The starting design is an 80-residue minibinder that lays two helices against its target, a putative pre-16S rRNA nuclease. Every structure and binding effect here is computed; none of these binders has been made or tested.

Target sequence: MKRYIALDIGDVRIGVARSDIMGIIASPLETINRKKVKSVKRIAEICKENDTNLVVVGIPKSLDGEEKRQAEKVREYIEKLKKEIENLEIIEVDERFSTVIADNILKELNKNGAIEKRKVVDKVAASIILQTYLDMKK

Starting binder sequence: QDEEDKELLIEELEESLDEMLESFKELVDLVGEDIVKEIEKGNMSAPEAERKYKIIKDFMAERIEKIMKRIAEELAKLQQ

This is the structural model for those sequences.
């Protein structure tokens, strides 16, 4: 049995979550500041620390031009991860199946929160992505 | 051996649950802080605040309920 790692990939920050070894519970793990650390290397370290190569990634909805551009950025980042992490298995979760209410609440906190509040929101968002996948997987 | 493996899996599940609950408690606290500030600024009414709290509470309660049910099912399998 292996843990899953989940990423909520943004321009500035990446929210990270992990599962338990049975794949039942998604827990927020950390938030990576892409401006301060080499994020691909940090994700490789996280995968090694958790003895896993299973990475779930949320793909932004492609309903308009802004979301389409963001999805392209996420896919480009995934290609960087694949080059740096051997045997990486990427699982994409379509965010169109996430709850709109939860997303709106998290976005509202990000607009008005301090940097420390944003870190909590980002890793919780990653855990929501992961929990959505774990609930669909059986 | 087999009993020790089951205990390690149970400890793993308990740790993961604690991490999730702690993170959600942090989120609820942050939402509460923002709501209080918006009321003090005159930007949010009491009914609006209650509606936002209810949405958050209901979302989290539903998620926690599903997870607790799933944990109970998996723990029951381990005790067989």
């Amino acid at each position: 049995m292996k843990r899953y790692i989940a990423l909520d990939i943004g321009d500035v920050r990446i929210g990270v979550a992990r599962s338990d070894i049975m794949g039942i519970i998604a827990s927020p793990l950390e938030t990576i500041n892409r401006k301060k650390v080499k994020s691909v290397k940090r994700i490789a370290e996280i995968c090694k620390e958790n003895d896993t190569n299973l990475v779930v990634v949320g793909i932004p909805k492609s309903l308009d031009g802004e979301e389409k551009r963001q999805a392209e950025k996420v896919r480009e980042y995934i290609e960087k991860l694949k080059k740096e992490i051997e045997n990486l298995e990427i699982i994409e979760v379509d965010e169109r199946f996430s709850t709109v209410i939860a997303d709106n609440i998290l976005k509202e906190l990000n607009k008005n929160g301090a940097i420390e509040k944003r870190k909590v929101v980002d890793k919780v968002a990653a855990s929501i992505i992961l929990q959505t996948y774990l609930d669909m997987k059986k | 051996q087999d009993e020790e493996d089951k205990e390690l899996l149970i400890e793993e599940l308990e740790e993961s649950l604690d991490e999730m609950l702690e993170s959600f408690k942090e989120l609820v606290d942050l939402v509460g802080e923002d709501i209080v500030k918006e009321i003090e600024k005159g930007n949010m009414s009491a009914p609006e605040a209650e509606r936002k709290y209810k949405i958050i509470k209901d979302f989290m309660a539903e998620r926690i309920e599903k997870i607790m049910k799933r944990i109970a099912e998996e723990l029951a399998k381990l005790q067989q």

The binder's first helix runs from the target's Asp20–Ile25 loop, past Ser27 and Pro28, to the helical residues Leu109, Lys117 and Val120. Its second helix rests on the same loop and on target Ile101, Ile105 and Ile128. Each trial makes one or more mutations in the template, the best binder so far, and is judged against it.

## Trial 1: position 26

True or false: aspartate in place of Glu26 weakens binding.

Prediction: False; binding barely shifts.

Glu26, in the first helix, rests against target Val120. Aspartate keeps the charge but is one carbon shorter and only grazes the valine, suggesting that this contact contributes little. The starting design remains the template.

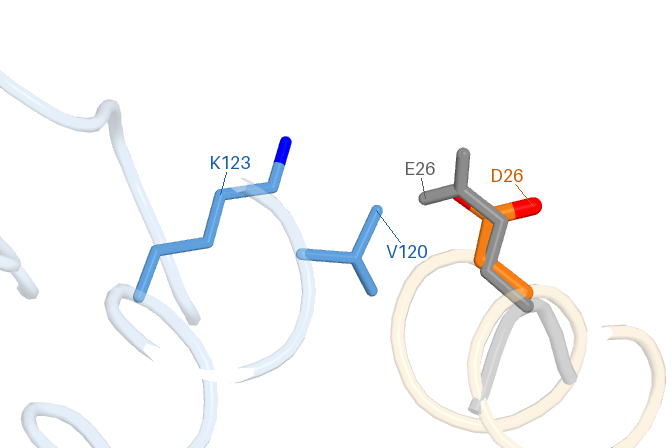
Aspartate in place of Glu26 near target Val120 and Lys123, with the old side chain gray, the new one orange and target residues blue. Here and below, any dashes link polar atoms that lie close in one sampled model; the text follows the consensus of the predictions, so the two can differ.

## Trial 2: position 17

A colleague thinks valine in place of Leu17 gives poorer binding. Is that so?

Prediction: Yes, it binds more poorly.

Both side chains only brush target Ile25, so their own contacts do not explain the loss. The binder's Met20 does lose touch with Ile25, and valine, which favors helices less than leucine, may unsettle the first helix. Leu17 stays.

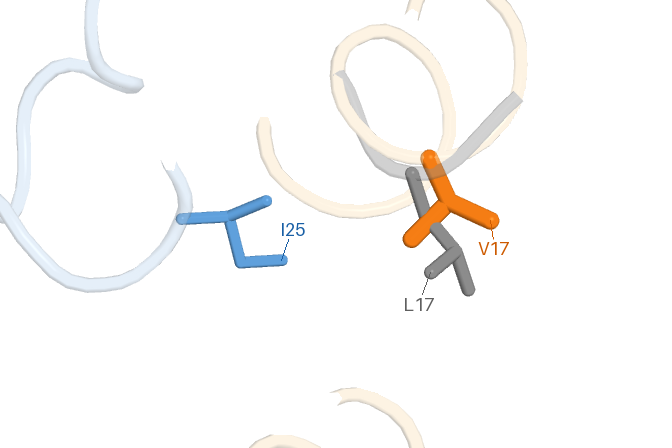
Valine in place of Leu17, beside target Ile25.

## Trial 3: positions 12, 19 and 24

Would a variant with phenylalanine in place of Glu12, lysine in place of Glu19 and histidine in place of Phe24 outcompete the template?

Prediction: No, it would plausibly lose by a wide margin.

In the template, Glu12 and Glu19 form salt bridges with target Arg3 and Arg18, while Phe24 lies against target Val124. The variant has no reliable modelled placement. Removing both acids and making a hydrophobic contact more polar could each hurt, but the blame cannot be divided. All three mutations are dropped.

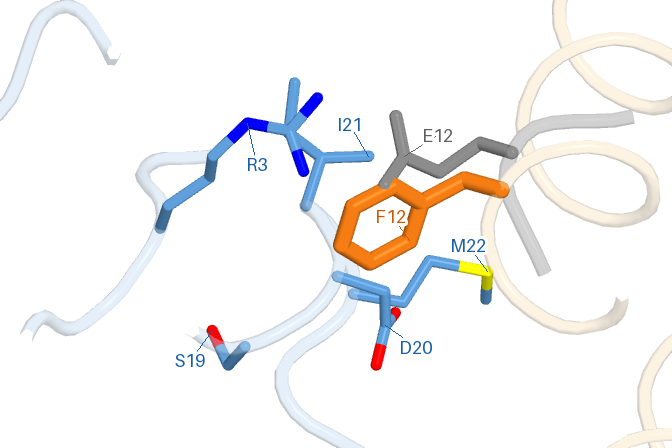
Phenylalanine in place of Glu12, overlaid on the template's pose near target Arg3, Asp20 and Ile21.

## Trial 4: positions 13, 20 and 74

Is it harmful or helpful to put asparagine in place of Leu13, leucine in place of Met20 and tyrosine in place of Glu74?

Prediction: Harmful, apparently.

Leu13 nestles against target Asp20, Met22 and Ile24, whereas asparagine touches Met22 and Ile25. Binder position 20 trades target Ile25 and Ser27 for Pro28, and Tyr74 keeps the glutamate's partners, Met22 and Ile24. Poorer hydrophobic cover of the loop is a possible cause. The template stands.

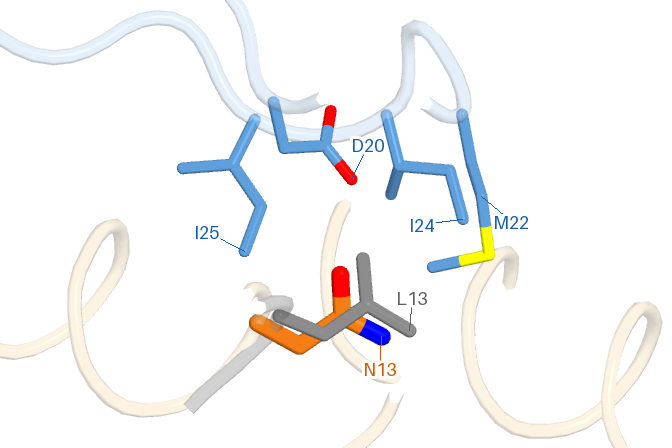
Asparagine in place of Leu13, with target Asp20, Met22, Ile24 and Ile25.

## Trial 5: position 15

Weaker or stronger: the binder with leucine in place of Glu15?

Prediction: Neither.

Position 15 is on the first helix, but neither side chain makes lasting contact with the target. The added hydrophobic surface seems to have nothing to bury against, and Glu15 stays.

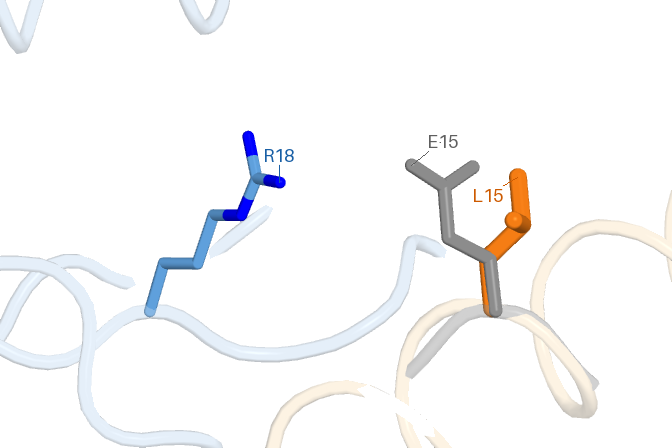
Leucine in place of Glu15, with target Arg18.

## Trial 6: positions 13, 19 and 37

True or false: lysine in place of Leu13, threonine in place of Glu19 and glutamine in place of Lys37 together weaken binding.

Prediction: True; it becomes far weaker.

No dependable bound arrangement emerges. Lys37 has no stable target partner in the template, so suspicion falls on the other two mutations. Lysine brings a charge to the hydrophobic part of the loop, and threonine cannot form Glu19's salt bridge with target Arg18. None is kept.

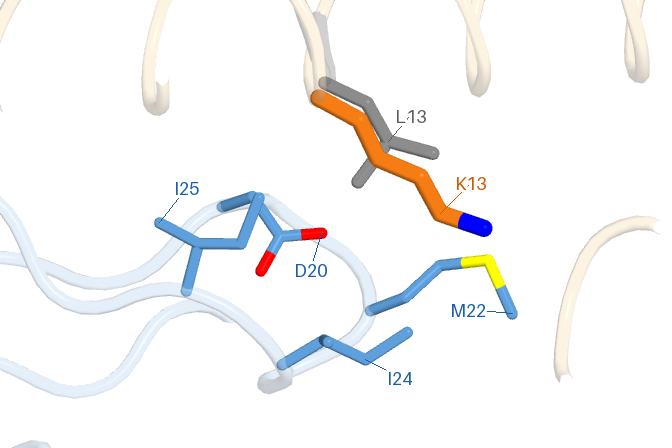
Lysine in place of Leu13, near target Asp20, Met22, Ile24 and Ile25.

## Trial 7: position 55

Is my colleague correct that tyrosine in place of Ile55 makes a poorer binder?

Prediction: No, binding is comparable.

From the second helix, both residues lean on target Ile101 and Ile105. There appears to be room for an aromatic ring, but it finds no additional partner. Ile55 is retained.

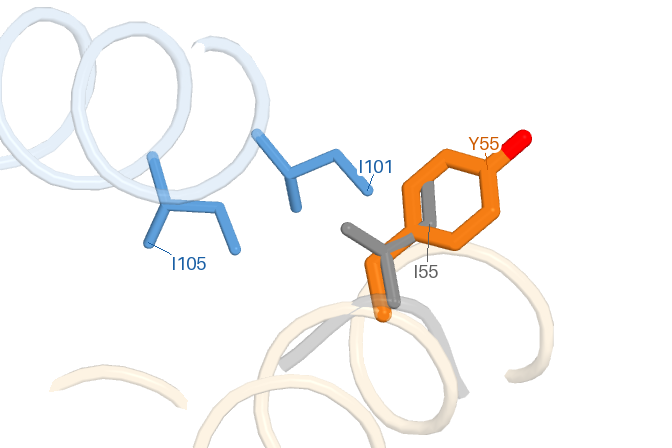
Tyrosine in place of Ile55, against target Ile101 and Ile105.

## Trial 8: positions 12, 52 and 70

With arginine in place of Glu12, asparagine in place of Lys52 and isoleucine in place of Arg70, would the binder outcompete the template?

Prediction: No, it would probably lose heavily.

In the template, Lys52 skims target Glu108 and Arg70 lies on target Ile24. The variant's position is too uncertain to read contacts from. Repulsion is a reasonable suspect, since arginine replaces the acid that pairs with target Arg3, though that mutation is not tested alone. The template is unchanged.

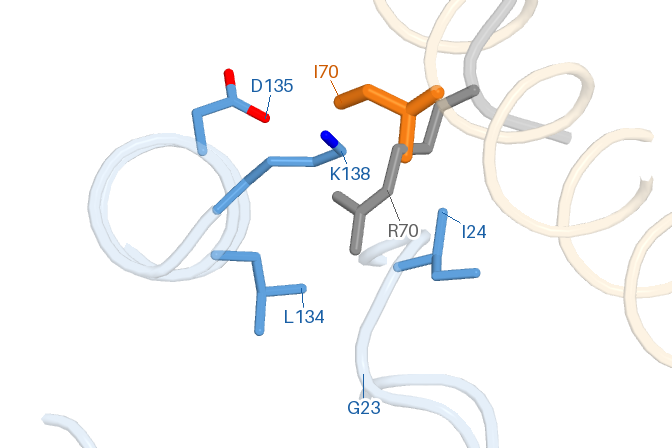
Isoleucine in place of Arg70, near target Ile24, Leu134 and Asp135.

## Trial 9: position 34

Is glutamine in place of Asp34 harmful or helpful?

Prediction: Neither, apparently.

Asp34, late in the first helix, forms a salt bridge with target Lys117. Neutral glutamine gives that up and settles against target Leu109. Either the bridge is worth little or the new packing offsets its loss. Asp34 stays.

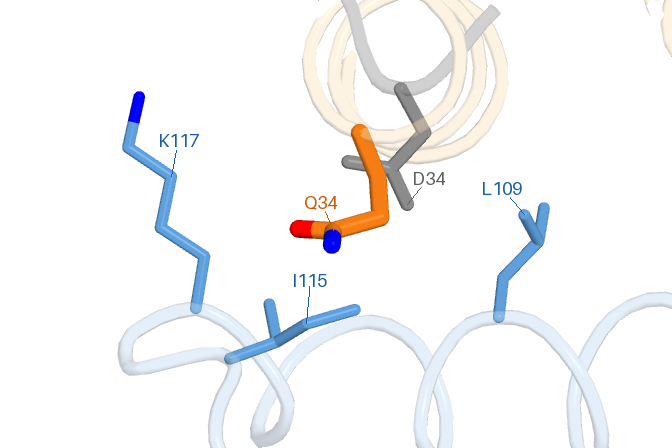
Glutamine in place of Asp34, with target Leu109, Ile115 and Lys117.

## Trial 10: position 13

Weaker or stronger: the binder with only asparagine in place of Leu13?

Prediction: Much weaker.

Leucine's close fit against target Asp20, Met22 and Ile24 gives way to glancing contacts. With the mutation isolated, the inference is firmer: this loop favors a hydrophobic side chain over a polar amide. The drop exceeds that in trial 4, where the accompanying mutations may have cushioned it. Leu13 is kept.

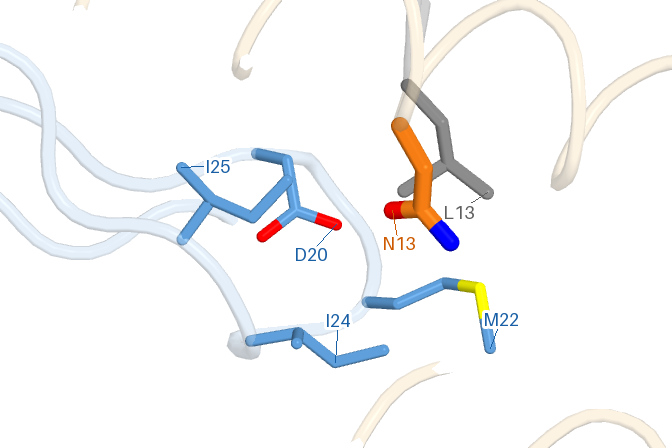
Asparagine in place of Leu13, beside target Asp20, Met22, Ile24 and Ile25.

## Trial 11: position 59

True or false: tyrosine in place of Phe59 makes a weaker binder.

Prediction: False, it becomes stronger.

Phe59, on the second helix, contacts target Ala102 and Ile128. Tyrosine keeps the ring and the Ile128 contact but trades Ala102 for Ile101. Nearby, the binder's Lys52 gains target Ile105, and Ile55 gains target Val100 and Asn104. No hydrogen bond appears for the hydroxyl, so better seating of the helix is the likelier explanation. This variant becomes the template.

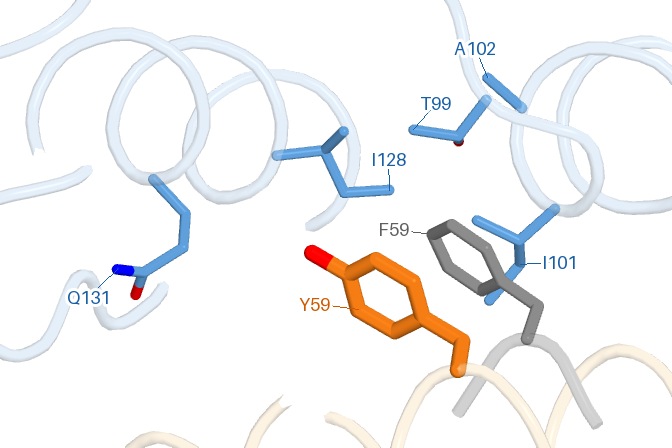
Tyrosine in place of Phe59, among target Ile101, Ala102 and Ile128.

## Trial 12: positions 17, 67 and 74

A colleague expects poorer binding with phenylalanine in place of Leu17, valine in place of Ile67 and methionine in place of Glu74. Do you agree?

Prediction: Yes, binding is poorer.

Phe17 reaches target Ile25 better than leucine does, and Val67 still touches it. However, Met74 keeps only target Met22, and both it and the binder's Ile71 lose target Ile24. Uncovering Ile24 may outweigh the gain, though no single mutation can be blamed. All are discarded.

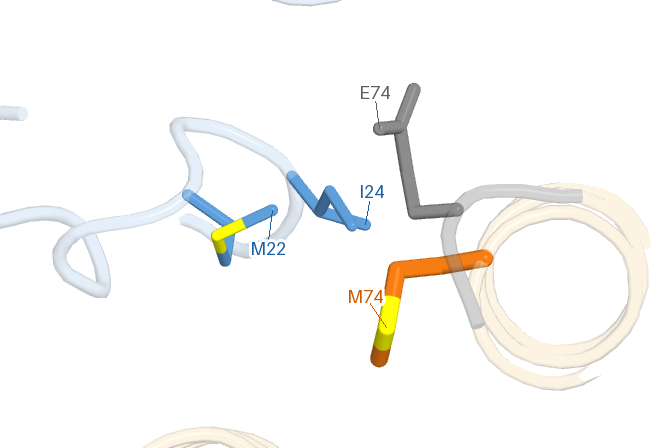
Methionine in place of Glu74, with target Met22 and Ile24.

## Trial 13: position 56

Would methionine in place of Ile56 let the binder outcompete the template?

Prediction: Plausibly not; they look evenly matched.

Both hydrophobic side chains reach from the second helix to target Ile105, which seems to accept a branched or a flexible partner. Ile56 remains.

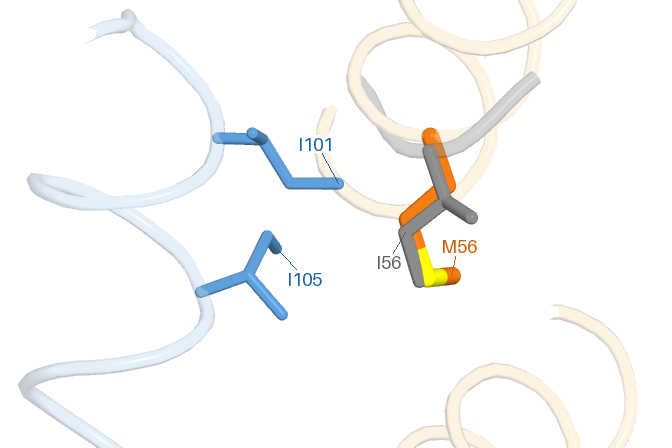
Methionine in place of Ile56, near target Ile101 and Ile105.

## Trial 14: positions 16, 59 and 71

Harmful or helpful: alanine in place of Ser16, arginine in place of Tyr59 and valine in place of Ile71?

Prediction: Very harmful, apparently.

Ala16 keeps serine's contact with target Ile25 and adds a backbone hydrogen bond to target Ser27, while Val71 shifts from target Ile24 to Ile25. Arg59 abandons target Ile101 and Ile128 for Ala102, and the binder's Ile55 loses the contacts it gained with Tyr59. Exchanging a ring for a charge on this hydrophobic surface is the leading suspect. The template holds.

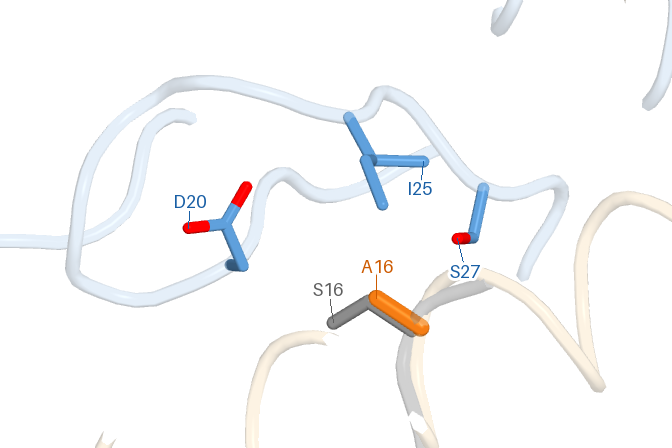
Alanine in place of Ser16, with target Asp20, Ile25 and Ser27.

## Trial 15: positions 12, 27 and 38

Weaker or stronger: the binder with aspartate in place of Glu12, isoleucine in place of Leu27 and lysine in place of Glu38?

Prediction: Stronger.

Asp12 preserves the salt bridge with target Arg3 and the hydrogen bond to the backbone of target Ile21, despite lying near the like-charged target Asp20. Leu27 touches only target Leu106, whereas isoleucine also reaches Leu109 and Val124. Glu38 has no lasting partner, but lysine pairs with target Glu108. Broader packing and the new salt bridge may both help. All three mutations enter the template.

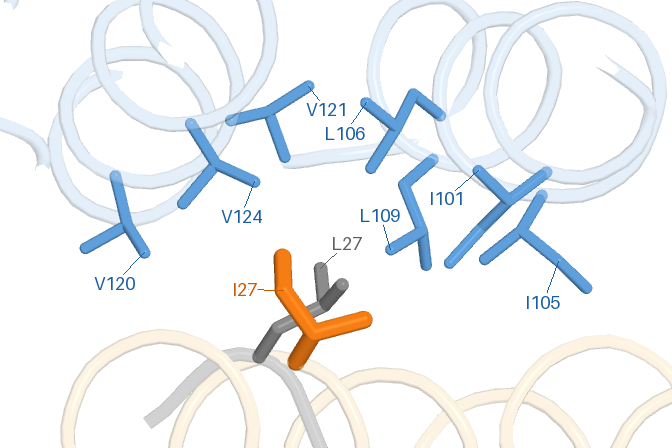
Isoleucine in place of Leu27, among target Leu106, Leu109 and Val124.

## Trial 16: positions 12, 33 and 59

True or false: glutamate in place of Asp12, aspartate in place of Glu33 and glutamate in place of Tyr59 together weaken binding.

Prediction: True; it becomes much weaker.

Glu12 still pairs with target Arg3, as in earlier templates, but the shorter Asp33 loses its salt bridge with target Lys117. Glu59 hydrogen-bonds to target Thr99 and the backbone of Ile101, while the binder's Phe24 loses target Ile128. As with arginine, a charge at position 59 may be a poor substitute for the ring, although neither is tested alone. None is adopted.

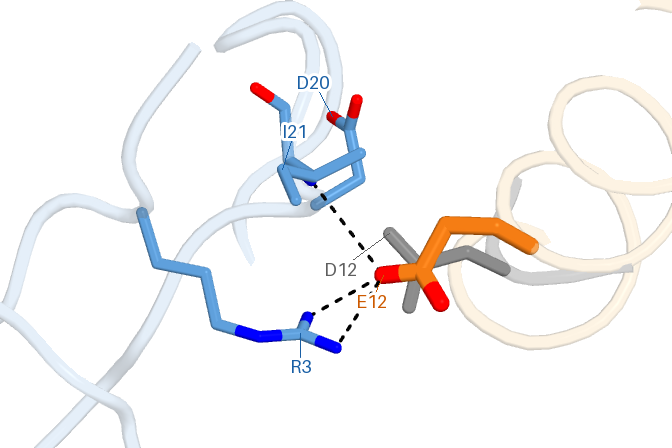
Glutamate in place of Asp12, with target Arg3, Asp20 and Ile21.

## Trial 17: position 74

Is it true, as my colleague thinks, that glutamine in place of Glu74 gives poorer binding?

Prediction: No, binding is comparable.

Both similarly shaped side chains lie against target Met22 and Ile24, suggesting that the charge matters little here. Glu74 stays.

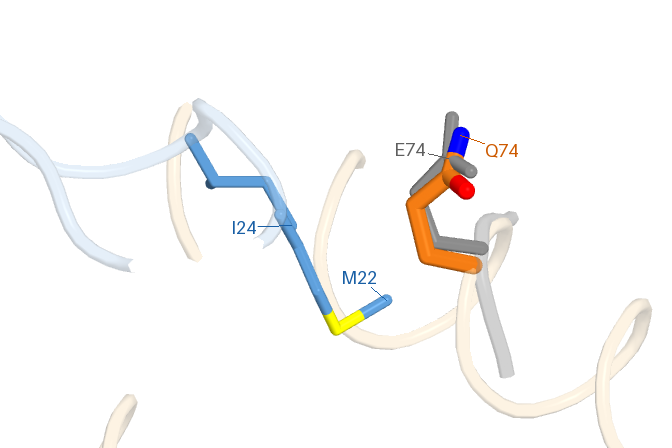
Glutamine in place of Glu74, against target Met22 and Ile24.

## What the target favors

The best design comes from trial 15 and carries Asp12, Ile27, Lys38 and Tyr59. It has a confidently modelled interface and is predicted to bind far better than the starting design.

Final binder sequence: QDEEDKELLIEDLEESLDEMLESFKEIVDLVGEDIVKKIEKGNMSAPEAERKYKIIKDYMAERIEKIMKRIAEELAKLQQ

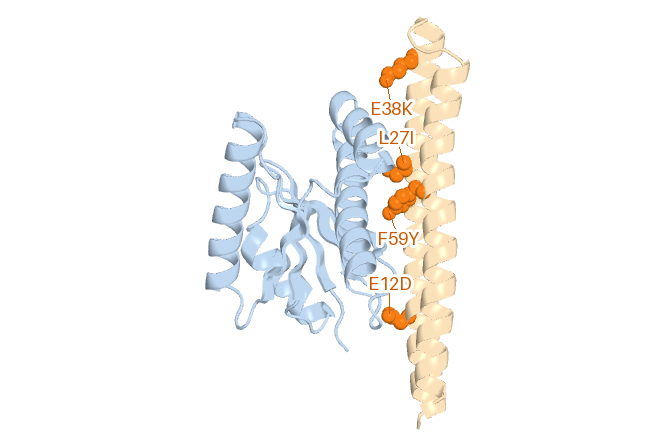
The final complex, with the target pale blue, the binder pale orange and side chains that differ from the start as orange spheres.

The predictions favor hydrophobic cover of two target surfaces. On the Met22–Ile25 loop, the binder's Leu13 is the best-supported anchor, with Leu17, Met20, Ile67 and Ile71 around it. On the target's helices, tyrosine is preferred at binder position 59, against Ile101, while positions 55 and 56 tolerate other large uncharged side chains. Ile27 spans target Leu106, Leu109 and Val124, though its benefit is seen only in combination.

Around these surfaces, the predictions favor complementary charges: acids at binder positions 12, 19 and 33 facing target Arg3, Arg18 and Lys117, and lysine at 38 facing target Glu108. These too are tested only in groups. Binder positions 15, 26 and 34 look more forgiving.

The clearest things to avoid are a polar residue at binder position 13 and valine at 17. Combined mutations also caution against a charge at 59, losing the acids at 12 and 19, and uncovering target Ile24.